Reading an antibody interface with a fish pyrin domain protein

The target is a pyrin domain-containing protein from Cyprinoidei, the carps and their relatives, and its sequence here may be only part of the full protein.

Target sequence: MAFVSEHLLAALDDLDTDKLKRFKWHLKNHYCVSSAALEKADAPDTVDLMRKRFGPEEAVKIMVEILRKMNQNHVAEQLEDKHKQGQAECSTTDPAPDGAESKPIEGKLSVQRNTNII

The binder is an antibody Fv, with each chain numbered sequentially.

Starting heavy and light chains: VH: EVQLVESGGGVVQPGRSLRLSCAASGFTFSKFGMHWVRQAPGKGLEWVAVISKKGNLKYYADSVKGRFTISRDNSKSTLYLQMNNLRAEDTAVYYCARNLQDYGGDYIILGDPLDYWGQGTLVTVSS VL: QSVLTQPPSVSAAPGQKVTISCSGSSSNIGSMFVSWYQQLPGTAPKLLIYDDDERASGIPDRFSGSKSGTSATLGITGLQTGDEADYYCGTQDESSRSKVFGGGTKLTVL

Predicted complex (target, then binder):
Amino acid sequence: MAFVSEHLLAALDDLDTDKLKRFKWHLKNHYCVSSAALEKADAPDTVDLMRKRFGPEEAVKIMVEILRKMNQNHVAEQLEDKHKQGQAECSTTDPAPDGAESKPIEGKLSVQRNTNII
Amino acid sequence: EVQLVESGGGVVQPGRSLRLSCAASGFTFSKFGMHWVRQAPGKGLEWVAVISKKGNLKYYADSVKGRFTISRDNSKSTLYLQMNNLRAEDTAVYYCARNLQDYGGDYIILGDPLDYWGQGTLVTVSS
Amino acid sequence: QSVLTQPPSVSAAPGQKVTISCSGSSSNIGSMFVSWYQQLPGTAPKLLIYDDDERASGIPDRFSGSKSGTSATLGITGLQTGDEADYYCGTQDESSRSKVFGGGTKLTVL
């Protein structure tokens, strides 16, 4: 839970000023986030608005979707990977043996995943 | 004009089943997530379930998990609630309600307002 | 037991102002948008306010919403006898991953 906002912020921090403006445009026009709130929002403010509007789990899915629409597939993949790692840590209290699919992606600087193809 | 009309309520004994329907008109039903909300006589509102616009995602209140199933038929513009193993505490007026906004994907946003409601159908569970 | 706490009733005279509170926690009102609903006697609920302070279409500006910390407030000015109704706050609760409503407040206009 606490890590979701940090992962969302890290993704937006990888965007330059123009890309952040385009990201906010998607939020306003396709995801019902208030135009007045977004005009002055920096990256932390935008994360807070997304979490407030959508909740933590849906905010991640929506950010990934927008980033892919903007062709920021590497950022989208990084966010997905960090989120999966965070979920695996939270679910270790009584694990299914799992970890295989939730293993850290160390040794993999993912440039591409099959899900990142347009 | 947006209209939501619930049907299928009635009096049933504990342990029995009932299926509610909600007929939608006046809007493109397949573009909206839909909810069931109930209200016990003289009591407040209690959220029951939600289904995404395409029907791929569903969430339930803890009080009904495993007993109730929400579903929809977009070709008939109809929302359903299958209620199994009914209990006395399920006695309520059941409303269907529309999620305010269409999103770019098949999402459920629980914090969204419910902008249109039907008039409700009464379910009474008693021996 | 409602996750969100509202006073059971409030009353005021026509033309006056009333406020209705909705108290929650950091897992709901403190982190998520709040909506308000009006339920006139014998009718279905109607959306009044969403996103903490935005009026729904057709709702007069004498209805207002606000939020501070983990508490939300519905304000009604210029009270009319037609405002006599039950009022509910609603939001998402993160800890239970559910939609929650307050217990409701009955407004009586004397």

The target's site is mostly helical. It includes a basic run (R51, K52, R53), the acidic E57, E58 and E65, and the ring-bearing H30, Y31 and F54. At the start, heavy CDR3 lies against Y31, C32, F54 and I62, while the light loops mainly meet the stretch from R51 to E58.

Every structure and effect below comes from computational prediction, and nobody has measured binding. Each variant is compared with the parent, the best design up to that point.

1. Problem: What do light S31→V in CDR1 and light D52→W in CDR2 do together? Solution: The pair is predicted to impair binding. Light S31 only grazes target R51 and K52, but light D52 forms a salt bridge with K52. The variant cannot be placed reliably, so its contacts are unknown. Trading a charge partner for a bulky ring is a plausible cost, though the changes cannot be separated. The parent stays.

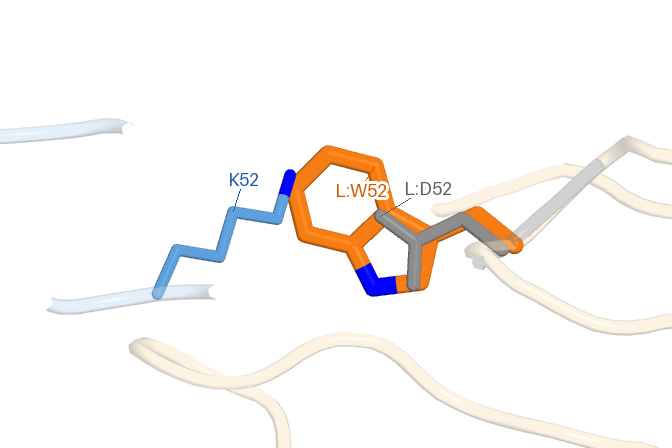
Light D52→W near target K52, with the variant overlaid on the parent's pose, the old side chain gray, the new one orange and the target blue. Each close-up shows one of several predicted models, with close polar atoms joined by dashes; the discussion ignores those that don't recur across predictions.

2. Problem: Does heavy Y59→F, which removes a hydroxyl in CDR2, matter? Solution: It is predicted to be neutral. Tyrosine just brushes target E58, and phenylalanine makes no lasting contact. As the binder moves, light D52 loses its salt bridge to target K52, but light K67 also leaves that like charge, so the effects may cancel. The parent is kept.

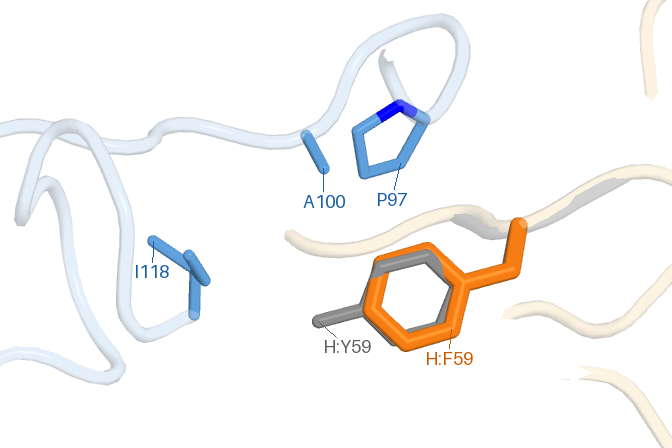
Heavy Y59→F with target P97, A100 and I118, the parent overlaid on the new pose.

3. Problem: How do heavy Y103→F and P113→K, both in CDR3, fare? Solution: Together they are predicted to be neutral. Heavy Y103 rests against target Y31 and F54, whereas F103 lies against H30 and bonds with it backbone to backbone. Heavy P113 skims target R53, and lysine finds no regular partner. Elsewhere, new hydrogen bonds to target E65 and K52 appear to offset losses, including the light D52 salt bridge. Neither change is kept.

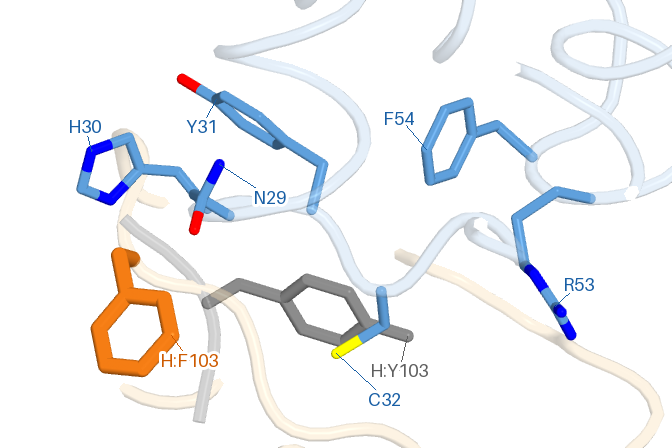
Heavy Y103→F with target H30, Y31, R53 and F54.

4. Problem: What follows from light F33→Y in CDR1 with light Q92→R in CDR3? Solution: This variant is predicted to improve binding. Light Y33 sits against target K52 and R53, as phenylalanine does. Light Q92 hardly reaches target F54 and G55, but the longer, positive arginine hydrogen-bonds to the F54 backbone and forms a salt bridge with E58. That suits an acidic neighbour, although this variant alone cannot divide the credit. It becomes the parent.

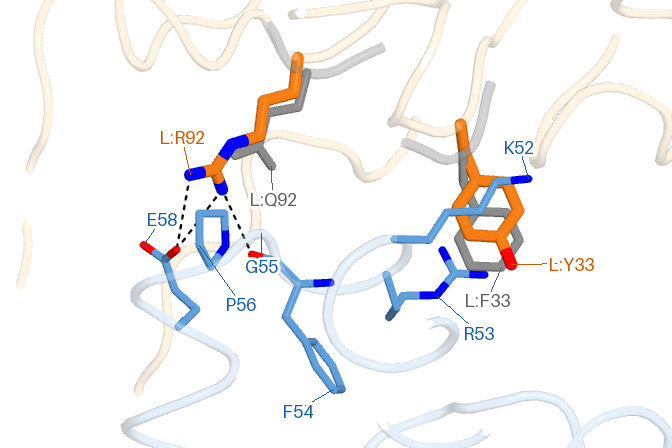
Light F33→Y and Q92→R with target K52, R53, F54 and E58.

5. Problem: What if those positions now take light Y33→F and R92→Y? Solution: The combination is predicted to be strongly deleterious. Light F33 still meets target K52 and R53, but Y92 replaces neither the backbone bond nor the salt bridge of arginine. The binder resettles, losing salt bridges from heavy D112 to target R53 and from light D52 to K52, along with the contact between heavy Y103 and target Y31. The parent stands.

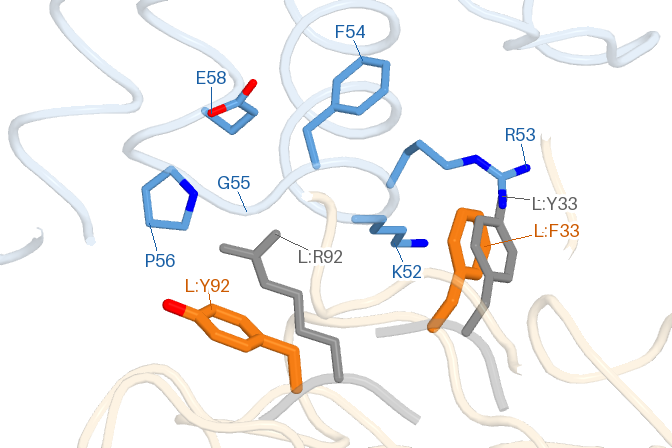
Light Y33→F and R92→Y with target K52, R53, F54 and E58.

6. Problem: What does a large ring do in CDR1, through light S31→W? Solution: It is predicted to impair binding. Serine only brushes target K52, while tryptophan leans on R51, and light E94 picks up target M1. These added contacts do not explain the decline, though the accompanying movement of the binder may contribute. Serine stays.

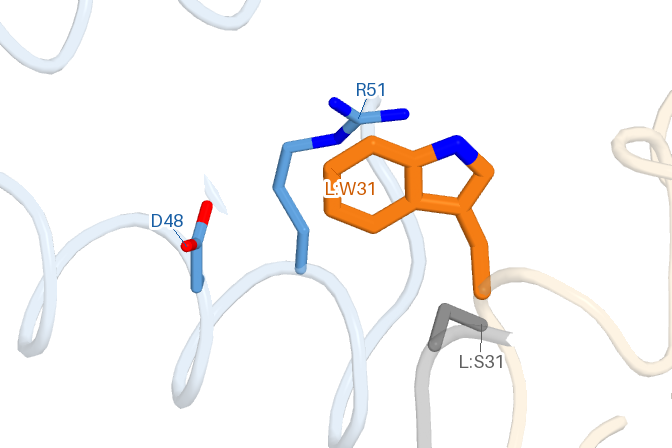
Light S31→W with target D48 and R51.

7. Problem: What is the effect of light Y33→F alone? Solution: The change is predicted to be deleterious. Phenylalanine keeps target K52 and R53 and adds L49, yet the binder moves and gives up the same salt bridges and Y31 contact as in variant 5. The hydroxyl therefore seems to help set the binder's position. The milder decline here suggests that R92→Y carries its own cost in variant 5. Tyrosine remains.

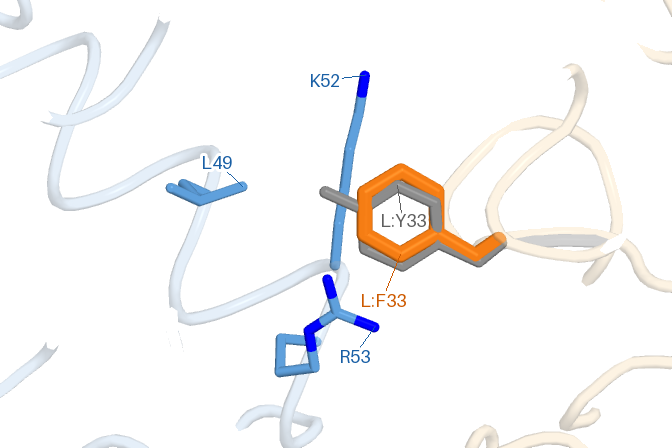
Light Y33→F with target L49, K52 and R53, the parent overlaid on the new pose.

8. Problem: How does heavy I109→K, a new charge in CDR3, turn out? Solution: It is predicted to impair binding severely. Isoleucine nestles against target F54 and E58. Lysine might seem a match for E58, but it holds no consistent contact. The likely reason is that this spot needs a compact nonpolar group against the F54 ring, where burying a charge is costly. The parent is unchanged.

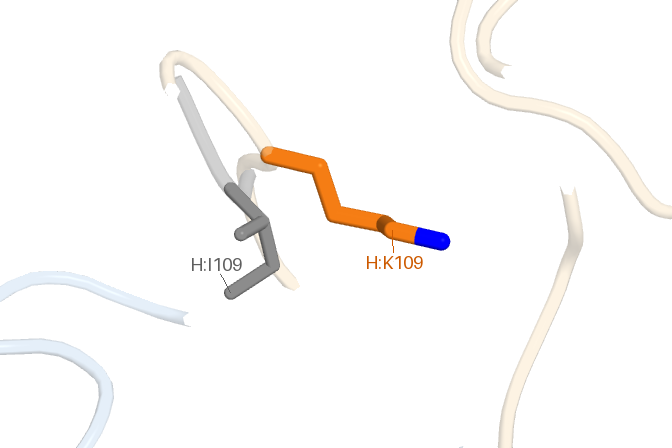
Heavy I109→K, with the parent overlaid on the new pose and no target residue near enough to draw.

9. Problem: What comes of pairing heavy D112→Y in CDR3 with light Y33→W? Solution: The result is predicted to be highly deleterious. In the parent, heavy D112 forms a salt bridge with target R53, and light Y33 lies against K52 and R53. The variant has no trustworthy placement. Enlarging both neighbours of R53 while removing a negative charge may crowd it, but neither change can be singled out. Both are dropped.

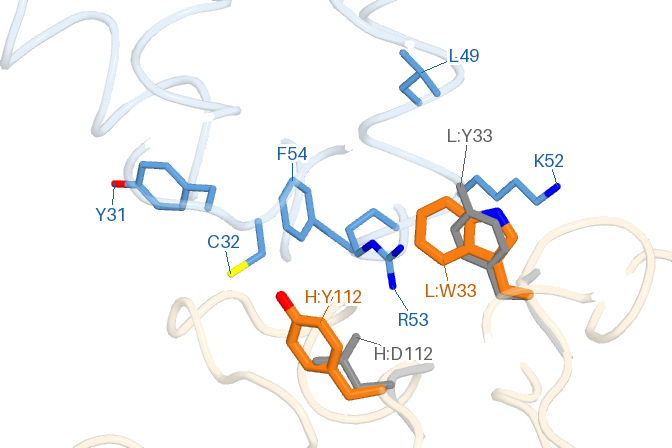
Light Y33→W and heavy D112→Y with target K52, R53 and F54, the variant overlaid on the parent's pose.

10. Problem: What about heavy D112→E, which keeps the charge and adds a carbon? Solution: It is predicted to be neutral. Aspartate's salt bridge with target R53 gives way to a glancing contact from glutamate. That bridge thus appears dispensable, and its loss probably cannot account for other declines by itself. Aspartate is retained.

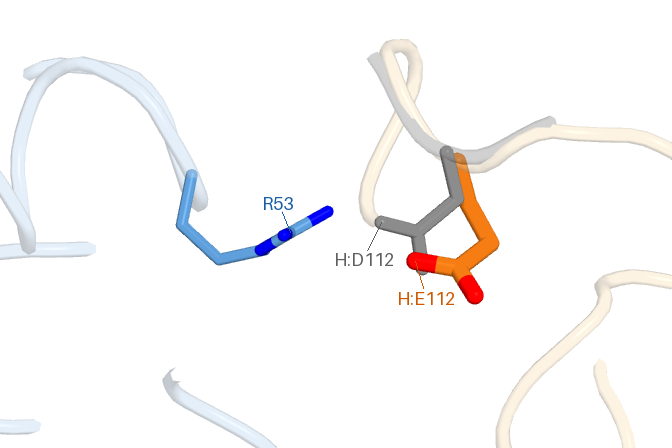
Heavy D112→E with target R53, the parent overlaid on the new pose.

11. Problem: How does light M32→Y in CDR1 compare with the parent? Solution: It is predicted to be beneficial. In the parent, methionine only skims target R51, K52, G55 and P56, while tyrosine settles against K52. A flat ring plausibly gives the lysine's hydrocarbon stem a firmer support. Heavy Y107 also gains contact with target E58, and light E94 with M1. This variant is the new parent.

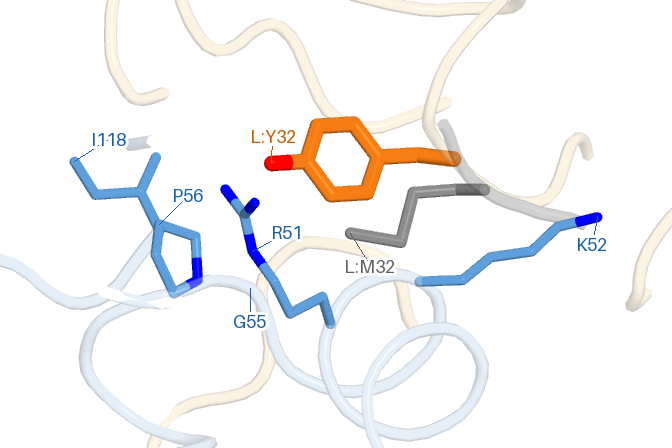
Light M32→Y with target R51, K52, G55 and P56.

12. Problem: What happens with heavy L110→Y in CDR3? Solution: This change is predicted to impair binding. Leucine lightly touches the target's last residue, I118, and tyrosine has no stable partner. Heavy Y107 exchanges target E58 for Y31, and heavy D112 parts from R53. The ring may disturb the loop while offering nothing in return. Leucine stays.

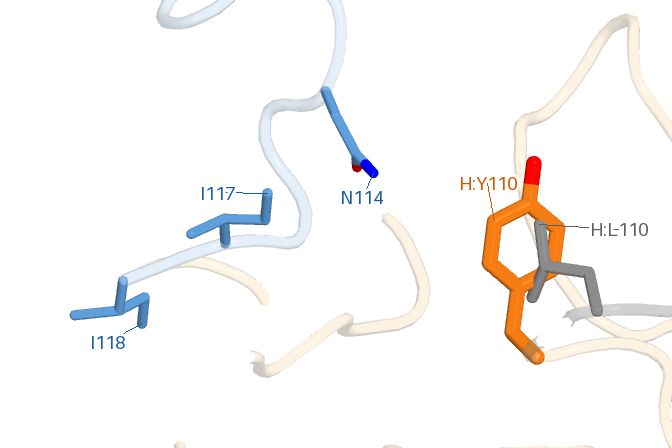
Heavy L110→Y with target N114, I117 and I118.

13. Problem: What does adding a side chain in CDR3, with heavy G104→D, do? Solution: It is predicted to improve binding. Glycine offers only a backbone hydrogen bond with target H30. Aspartate keeps it, adds a side-chain bond to H30, fits against H30 and Y31, and forms a salt bridge with K69. A short acid appears well matched to this histidine and lysine. Heavy Y59 now hydrogen-bonds to target E58, which heavy Y107 leaves, and heavy Y103 reaches C32. The change is carried forward.

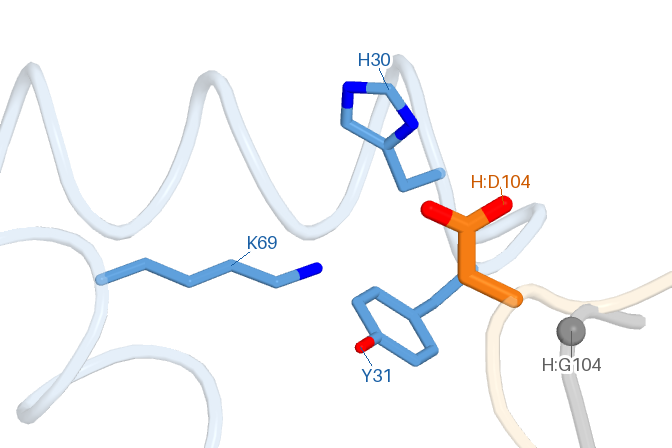
Heavy G104→D with target H30, Y31 and K69.

14. Problem: How does a different aromatic, light Y32→W, behave? Solution: It is predicted to impair binding sharply. Tryptophan keeps tyrosine's contact with target K52 and adds G55, but heavy Y59 loses its bond to E58 and light E94 leaves P56. The wider ring may push the binder out of register, although the contacts only partly explain so large a drop. The parent keeps tyrosine.

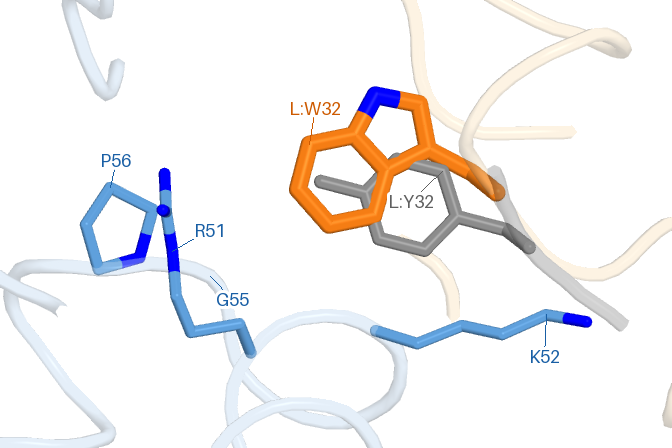
Light Y32→W with target R51, K52, G55 and P56.

15. Problem: What is the effect of light S96→A in CDR3? Solution: It is predicted to be neutral. Neither side chain keeps in touch with the target, so the hydroxyl probably adds little, even though the binder moves. The parent remains.

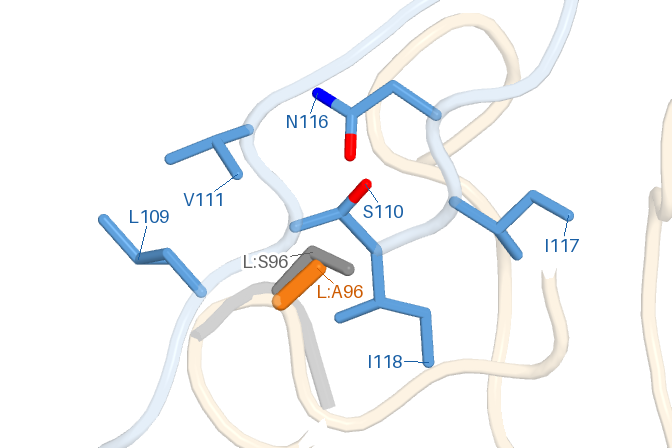
Light S96→A with target L109, S110, V111 and I118, the parent overlaid on the new pose.

The best design is variant 13, which carries light M32→Y, F33→Y and Q92→R, and heavy G104→D. It is predicted to improve binding greatly over the start, and its interface is modelled with confidence.

Final heavy and light chains: VH: EVQLVESGGGVVQPGRSLRLSCAASGFTFSKFGMHWVRQAPGKGLEWVAVISKKGNLKYYADSVKGRFTISRDNSKSTLYLQMNNLRAEDTAVYYCARNLQDYDGDYIILGDPLDYWGQGTLVTVSS VL: QSVLTQPPSVSAAPGQKVTISCSGSSSNIGSYYVSWYQQLPGTAPKLLIYDDDERASGIPDRFSGSKSGTSATLGITGLQTGDEADYYCGTRDESSRSKVFGGGTKLTVL

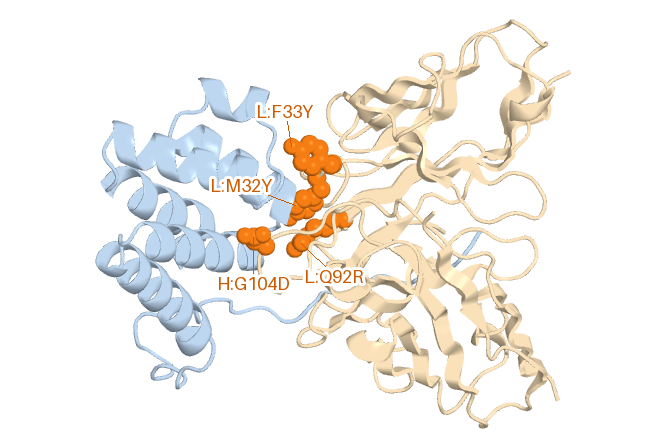
The whole final complex, with the target pale blue, the binder pale orange and the changed side chains as orange spheres.

What does this target want? At its basic run, the predictions favor tyrosines at light 32 and 33 against K52 and R53, with light D51 and D52 supplying opposite charges. They favor arginine over tyrosine at light 92, which in the final model bonds to the target's F54 backbone, though no longer to E58. On the heavy chain, they favor nonpolar I109 against target F54 and a short acid at 104 facing H30 and K69. Heavy Y103 covers target Y31, C32 and F54, and heavy Y107 bonds to E65, although neither is tested alone.

The predictions disfavor lysine at heavy 109, losing the hydroxyl at light 33, and extra bulk at light 31 or heavy 110. Every variant that introduces tryptophan into the light loops is predicted to impair binding, even when it visibly adds contacts. The models favor side chains that match their target neighbours while leaving the rest of the interface well seated.